# Side-chain replacements in an antibody Fv against diadenosine tetraphosphate hydrolase

A histidine on one of the target's strands gave this site its character: in the starting model, an antibody tyrosine lay against it while the adjacent aspartate formed a hydrogen bond with it. The target was diadenosine tetraphosphate hydrolase from Bacillaceae, possibly a single domain of that protein, and the binder was an antibody Fv. All structures and binding effects described here, however believable, were computed and not measured.

Target sequence: MDCLICAKHFQNNNILYQDDYWVLTHGPVQSQLLGYLYLEPKRHVENWTEFTDEELRELGPLIKKVETAIQSLIPIERLYSVTISEAVRHIHLHLIPRFEGLNVKGLALIEQATQQKSQSKELSEKDYELFIKKLKEQL

Starting Fv: VH: EVKLVESGGGLVKPGGSLKLSCAASGFLFKHYWMSWVRQSPEKRLEWVAEVDEDGSLKYYPDTVTGRFTISRDNAKNILYLEMSSLRSEDTAMYYCTRSNYDYDFPKRLDYWGQGTLVTVSA VL: DILLTQSPASLSASVGETVTITCRASENIDTYLAWYQQKQGKSPQLLVYNADNLAEGVPSRFSGSGSDTQFSLKINTLQPEDFGTYYCQHSSSTSITFGGGTKLEIK

Co-folded model of the target and the binder:
Amino acid sequence: MDCLICAKHFQNNNILYQDDYWVLTHGPVQSQLLGYLYLEPKRHVENWTEFTDEELRELGPLIKKVETAIQSLIPIERLYSVTISEAVRHIHLHLIPRFEGLNVKGLALIEQATQQKSQSKELSEKDYELFIKKLKEQL
Amino acid sequence: EVKLVESGGGLVKPGGSLKLSCAASGFLFKHYWMSWVRQSPEKRLEWVAEVDEDGSLKYYPDTVTGRFTISRDNAKNILYLEMSSLRSEDTAMYYCTRSNYDYDFPKRLDYWGQGTLVTVSA
Amino acid sequence: DILLTQSPASLSASVGETVTITCRASENIDTYLAWYQQKQGKSPQLLVYNADNLAEGVPSRFSGSGSDTQFSLKINTLQPEDFGTYYCQHSSSTSITFGGGTKLEIK
């Protein structure tokens, strides 16, 4: 199996939520952003034109569900949804929260998150574990 | 302060076995990929094992596949490398490394331990 | 497998000089290249990732550049602490590969 996303789905570990077509996992800890998540199709799809109508119909409601869950735990102004899948070509959506009071936004925040350029303050293990536990409960 | 401390190296005969340990502190260990990289007497660097956050995905180069097993204990923050069927070409300094990894960002090894020496000699 | 060829294999320079070392990949690897510095008797340390991003705490006299198959590490105004061996590194989703190294010695 040459696809990392397929391999992680097969192992069925670190999944926050899944349904018939979609898997939600947390994004890289290195970005230091609680609520930065990946939304990934179960099927190995590299381009939008390869999706079935059934897969696409569930996407919008799922993004709404995810934003609602994050917002119940952390005050956010926006949830950005970005599709960039180059190193791992299996398509995946970056769901990037813009917190209330965060001074960076827009393309700058997207770059900081996806390129792991945030100032390196290690997240508290206690805060991270509590957030993940509560997020799973809301999904 | 990120800290990685290897132990368990030593002298072993060809065909023998050894288990290396790496104690980690100062970061969210269970949320990082971890790797072992070795350095030969000729100073060549070779990656020899990598494991994901919870230990479910493990990757090895062909040179060690079937002989080396990487594992981790996230409760104790310890990374392991079990080596068997050792050969003289396995003689090297073995480094524990922390991998910075993301789907869209290539792996980089941002913290390295001091290393533990493994010598395979008759 | 990806092969990384570093050049020169060794280099002598004086404090205050500017040097450039190169890494050539056997196939297109986009910007997926990192650089490491290893001082005598020490473990390697990350300098540059994704071709041109400096790691935390790395002085601005270091810079990386390149893409595809040709990459360079430039060290402006060498300091005494910059002598050692430099390695390039590429990774895929399932593997990690290092170059053979470039030894930078004081003249």

Residues are numbered sequentially along each chain, not by an antibody scheme, and those of the binder are marked heavy or light. The histidine was target His92, reached by heavy Tyr103 and Asp104 of CDR-H3. CDR-H2 faced the target helix bearing Lys8 and Gln11, while CDR-H1 spanned target Val29 and the helix bearing Glu125 and Glu129. Each variant was built on the running best, initially the starting design, and compared with it.

## The rim near target Gln11 and Glu122

Heavy Ser56Gln, in CDR-H2, was predicted to be tolerated, with no clear gain or loss. The serine had rested against target Gln11, and the glutamine did the same, so the longer amide side chain found no new partner. Heavy Phe27 also settled against target Glu122. The starting design remained the running best.

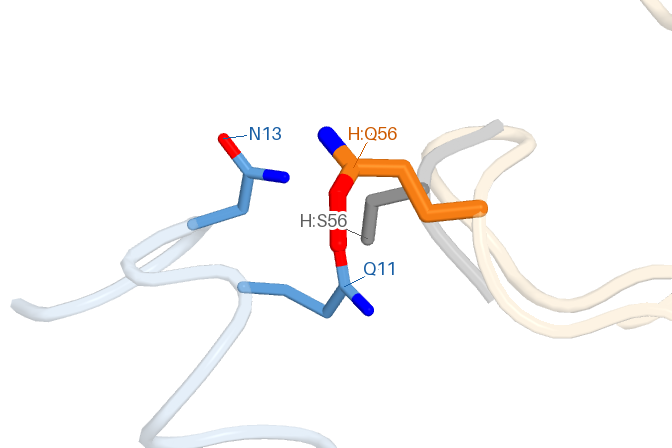
Heavy Ser56Gln, with the old side chain in gray, the new one in orange, and target Gln11 and Asn13 in blue. Here and below, any dashes link polar atoms that lie close in one sampled model; the text follows the consensus of the predictions, so the two can differ.

At the same position, heavy Ser56Thr was also predicted to be neutral and was not kept. Threonine retains the hydroxyl of serine and adds a methyl branch, and it preserved the contact with target Gln11. This contact apparently accommodated polar side chains of several shapes.

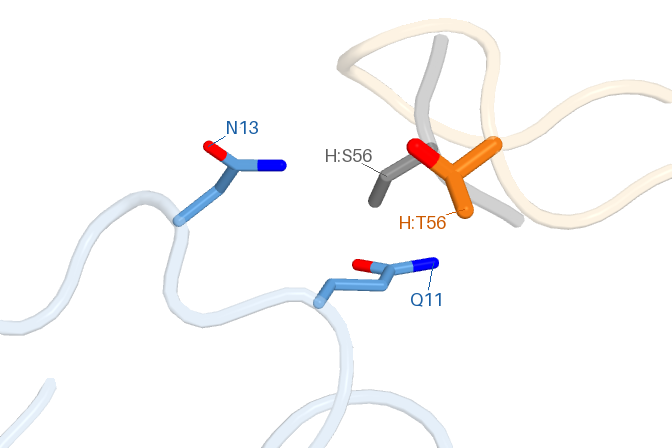
Heavy Ser56Thr beside target Gln11 and Asn13.

In CDR-H1, heavy Phe27Tyr was predicted to be tolerated but brought no benefit. The phenylalanine had only grazed target Glu122, and the tyrosine made no persistent contact with the target. There was probably little at stake at this position, and the phenylalanine stayed.

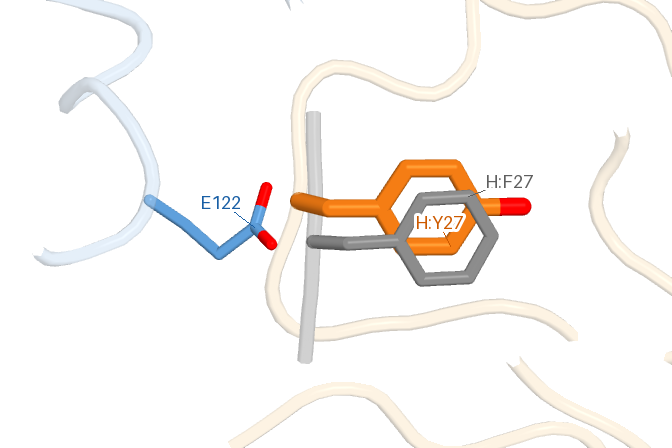
Heavy Phe27Tyr, shown with target Glu122.

## The histidine strand, CDR-H3 and the loop at target Asn13

A variant combining heavy Asp54Ser in CDR-H2 with heavy Asp104Glu in CDR-H3 was predicted to be advantageous. Heavy Ser54 lay against target Asn13 and hydrogen-bonded to it, as the aspartate had, so that interaction needed no negative charge. Heavy Glu104, longer by a methylene group, kept the hydrogen bonds to target His92 and the backbone of Glu86, lost the one to His94, and gained packing against Ile84. The added reach may have helped, as may the removal of a charge next to the acidic heavy Asp52 and Glu53, but neither replacement was tested alone. Both were carried forward in the new running best.

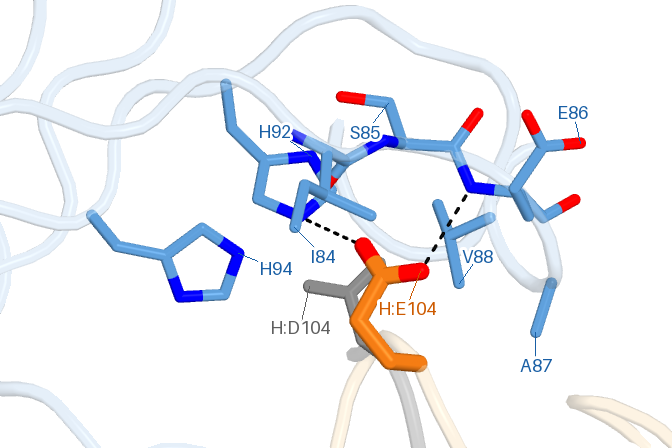
Heavy Asp104Glu among target Ile84, Glu86, His92, His94 and their neighbours.

On this background, heavy Ser56Gln was again predicted to make little difference. Heavy Ser56 now formed a hydrogen bond with target Asn13 as well as touching Gln11, and glutamine reproduced both interactions. Hydroxyl and amide groups can each donate or accept a hydrogen bond, which plausibly made them interchangeable here. Serine was retained.

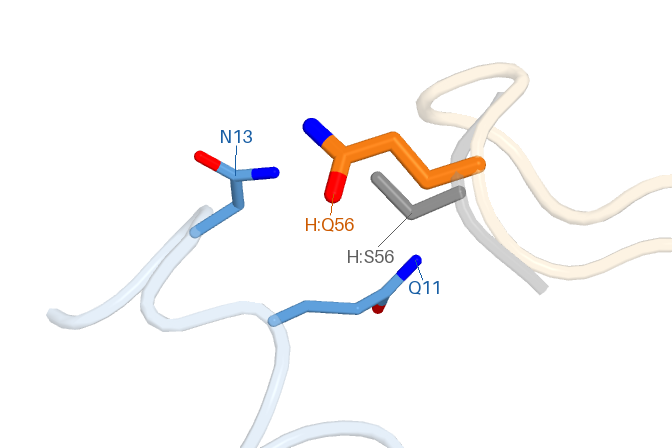
Heavy Ser56Gln near target Gln11 and Asn13.

Heavy Tyr101Gly, which removed a whole side chain from CDR-H3, was predicted to be tolerated. The tyrosine had leaned on target Leu4 while its backbone hydrogen-bonded to target Gln116, whereas the glycine merely brushed Gln116. Heavy Tyr103 gained contact with target Lys8, which may have offset the loss. The ring at heavy position 101 thus seemed dispensable, although the variant did not displace the running best.

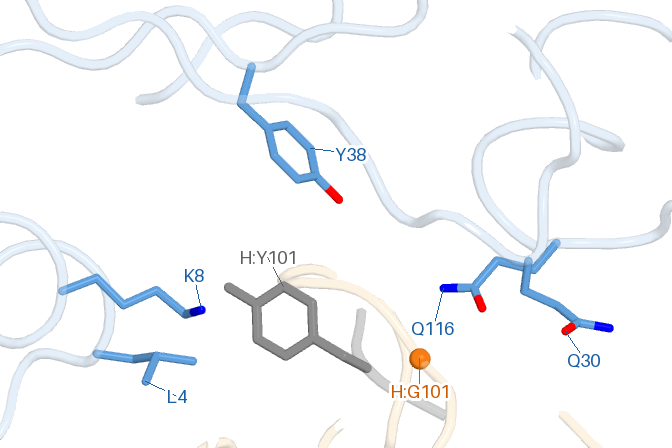
Heavy Tyr101Gly with target Leu4, Lys8, Gln30, Tyr38 and Gln116.

The prediction for heavy Glu104Asn together with light Ser93Thr, in CDR-L3, was likewise neutral. The asparagine gave up target Ile84 and the Glu86 backbone, but hydrogen-bonded to target Tyr38 and His92 and lay against both, as well as His94. Light Thr93 made firmer contact with target Leu4 than the serine had. In CDR-H1, heavy His31 exchanged target Val29 and Tyr128 for Glu129, and heavy Tyr32 engaged target Glu125. A negative charge at heavy position 104 therefore appeared unnecessary, at least alongside light Thr93. Neither replacement was adopted.

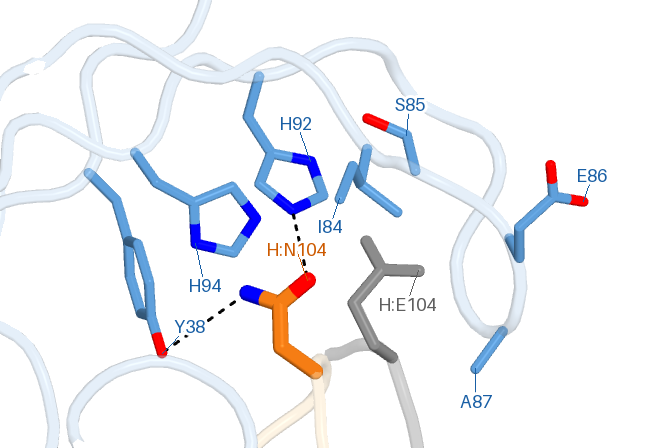
Heavy Glu104Asn amid target Tyr38, Ile84, Glu86, His92 and His94.

## Around the target charges Glu129, Lys8 and Glu40

Heavy Lys30Ile, in CDR-H1, was predicted to be damaging. The lysine had lain along target Glu129 and formed a salt bridge with it, whereas the shorter, uncharged isoleucine held no lasting contact. Heavy His31 also left target Val29 and Tyr128, and heavy Ser54 lost its hydrogen bond to target Asn13. New contacts, including that of heavy Tyr32 with target Glu125, did not compensate. The acidic face of this helix seemed to suit a long, positively charged side chain, and the lysine was kept.

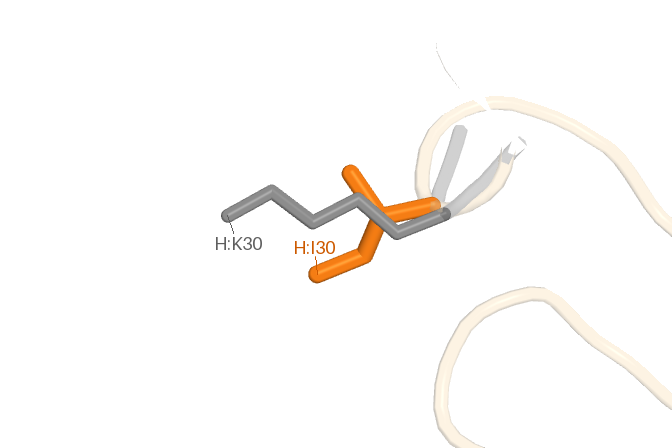
Heavy Lys30Ile, with the old binder superimposed on the new pose and no target residue near enough to draw.

Severe damage was predicted for heavy Leu57Pro in CDR-H2. Leucine had covered Ala7, Lys8 and Gln11 on the target helix, but proline reached only Ala7. The hydrogen bond from heavy Ser56 to target Asn13 was among the other losses, although heavy Glu53 gained one to target Asn14. Proline restricts the backbone and lacks an amide hydrogen, so it may have distorted the loop as well as offering less surface. The variant was discarded.

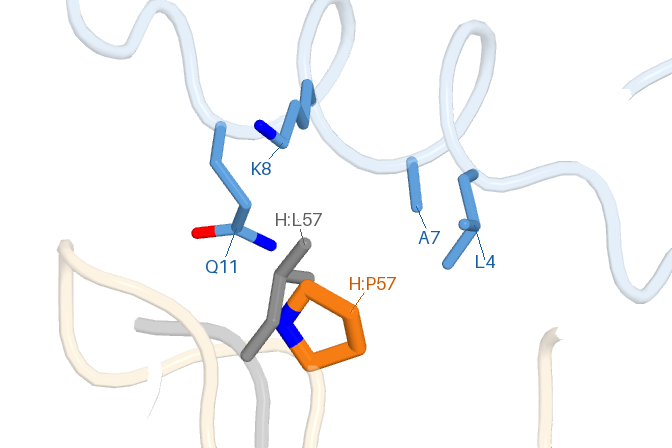
Heavy Leu57Pro facing target Leu4, Ala7, Lys8 and Gln11.

Pairing heavy Ser54Gly with heavy Tyr103Phe was predicted to be highly damaging, and the running best stood. Heavy Ser54 had been hydrogen-bonded to target Asn13. Heavy Tyr103 had nestled among target Leu4, Ile5, Tyr38, Glu40, Val88 and His92, with a hydrogen bond to Glu40 and a backbone-to-backbone bond with Val88. The variant could not be placed reliably on the target, so its contacts were unknown. Losing the tyrosine hydroxyl could have left target Glu40 without a partner, and glycine could have loosened CDR-H2, but the two effects could not be separated.

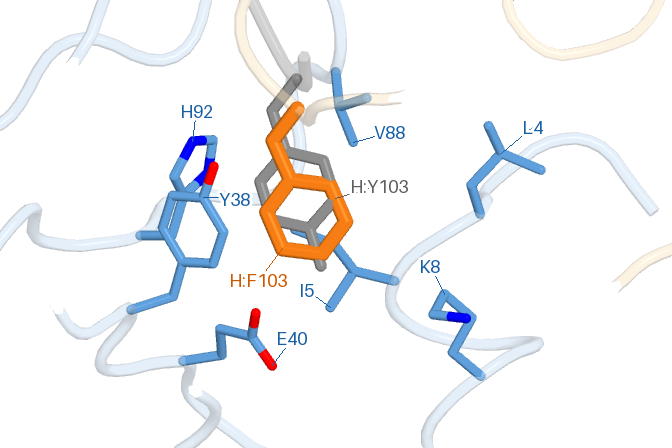
Heavy Tyr103Phe with target Leu4, Ile5, Lys8, Tyr38, Glu40, Val88 and His92.

On its own, heavy Glu53Gln in CDR-H2 was predicted to be strongly damaging and was not carried forward. The glutamate had formed a salt bridge with target Lys8, while the glutamine had no stable partner. Contacts also changed in CDR-H1, where heavy Lys30 lost its salt bridge to target Glu129 and heavy Leu28 moved against that residue. Because glutamine is nearly the same size as glutamate, the missing negative charge was the most likely cause.

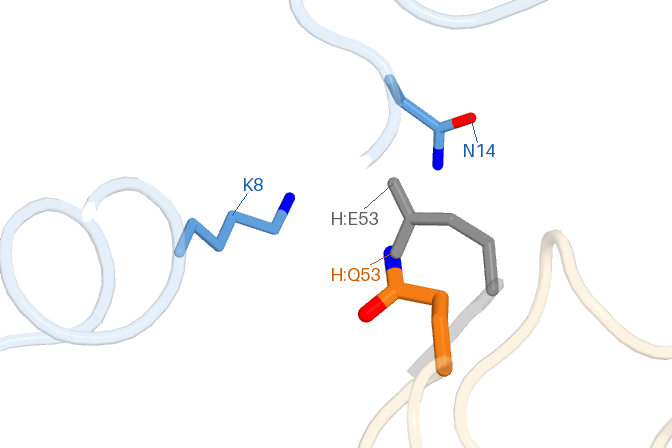
Heavy Glu53Gln, shown with target Lys8 and Asn14.

## The surfaces at target Val29, Ala87 and Gln115

Heavy Tyr32His in CDR-H1, made together with light Tyr32Phe in CDR-L1, was predicted to be damaging. Heavy Tyr32 had rested on target Val29 and Gln30, whereas the histidine turned to target Glu125 and hydrogen-bonded to it. Light Phe32 kept the tyrosine's contact with target Ala87. CDR-L3 picked up target Asp2, but heavy His31 lost target Tyr128 and heavy Ser54 lost its hydrogen bond to target Asn13. The local change was greater in the heavy chain, though that did not establish which replacement was responsible. Both were dropped.

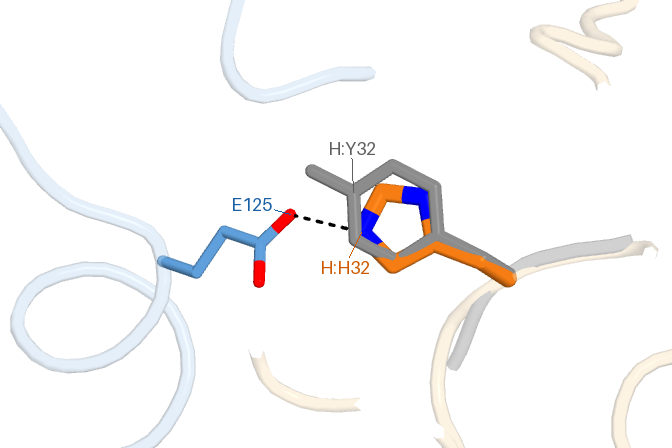
Heavy Tyr32His beside target Glu125, with the old binder superimposed on the new pose.

The single replacement heavy Tyr32Thr was predicted to be advantageous and entered the running best. Threonine only skimmed target Val29 and Gln30, so its own contacts did not explain the gain. Around it, however, heavy Leu28 closed onto target Val29 and heavy Glu53 hydrogen-bonded to target Asn14. Heavy Lys30 added a salt bridge to target Glu125 while giving up its packing against Glu129. A small side chain may have let CDR-H1 settle in a way that the rings of tyrosine and histidine did not.

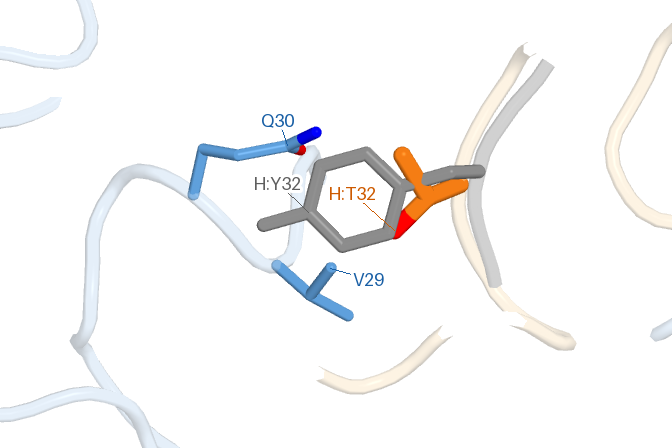
Heavy Tyr32Thr next to target Val29 and Gln30.

In CDR-H3, heavy Phe105Tyr was predicted to be tolerated, leaving the running best unchanged. The phenylalanine had lain against target Thr114 and Gln115, while the tyrosine made only glancing contact with target Ala87 and Gln115. Heavy Phe27 meanwhile gained contact with target Glu122. Close packing of the ring at heavy position 105 seemed either to matter little or to be readily offset.

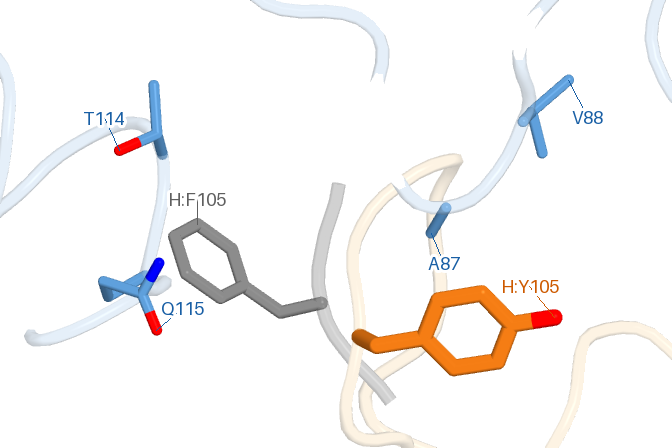
Heavy Phe105Tyr with target Ala87, Val88, Thr114 and Gln115.

For heavy His31Lys in CDR-H1 combined with light Ser93Asn in CDR-L3, the predicted effect was severely damaging. The histidine had sat against target Val29 and Tyr128 and hydrogen-bonded to Glu129, but the lysine bonded to target Asn14 instead. Light Asn93 lost the serine's contact with target Leu4 and scarcely reached Asp2 and Ala87. The whole Fv shifted, drawing heavy Leu28 away from target Val29, Leu123 and Glu125 and creating new contacts at target Gln116. A flexible lysine may have been a poor substitute for the flat ring, although the light replacement could also have contributed. Neither was retained.

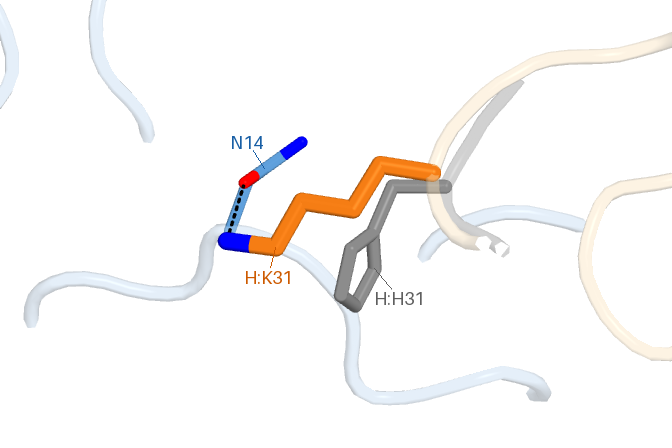
Heavy His31Lys near target Asn14, with the old binder superimposed on the new pose.

## The interface as a whole

The best design overall carried heavy Tyr32Thr, Asp54Ser and Asp104Glu, and was predicted to be a large improvement on the starting Fv.

Final Fv: VH: EVKLVESGGGLVKPGGSLKLSCAASGFLFKHTWMSWVRQSPEKRLEWVAEVDESGSLKYYPDTVTGRFTISRDNAKNILYLEMSSLRSEDTAMYYCTRSNYDYEFPKRLDYWGQGTLVTVSA VL: DILLTQSPASLSASVGETVTITCRASENIDTYLAWYQQKQGKSPQLLVYNADNLAEGVPSRFSGSGSDTQFSLKINTLQPEDFGTYYCQHSSSTSITFGGGTKLEIK

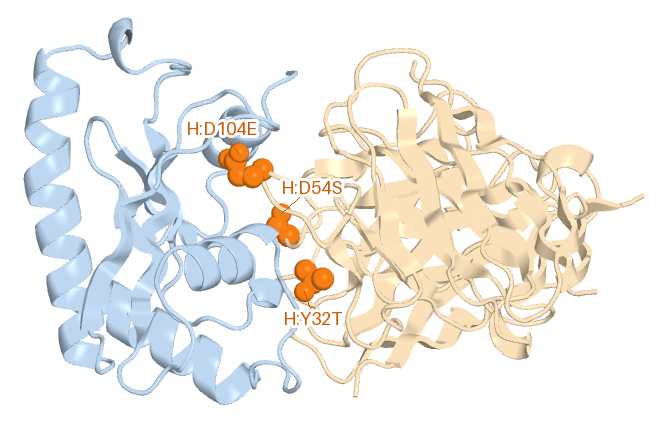
The final complex, with the target in pale blue, the binder in pale orange, and the side chains that differ from the start as orange spheres.

The predictions favored an interface carried by the heavy chain loops. In CDR-H3, they favored a tyrosine at heavy 103, enclosed by the target and hydrogen-bonded to its Glu40, although this residue was only ever replaced as part of a pair. Beside it, heavy 104 suited a polar side chain able to bond with target His92, with glutamate retained and asparagine tolerated in combination. In CDR-H2, they favored a negative charge at heavy 53 opposite target Lys8, a leucine at heavy 57 against the helix, and a hydrogen-bonding residue such as serine at heavy 54. In CDR-H1, they favored a positive charge at heavy 30 for target Glu125 and Glu129, a small threonine at heavy 32 and, less certainly, a histidine at heavy 31, which joined heavy Leu28 against target Val29 and Tyr128.

Heavy positions 27, 56, 101 and 105 accepted the replacements tried without predicted benefit. The changes most clearly disfavored were removing the charge at heavy 30 or 53 and placing proline at heavy 57. The paired variants also argued for caution in removing the hydroxyl groups at heavy 54 and 103 or the ring at heavy 31.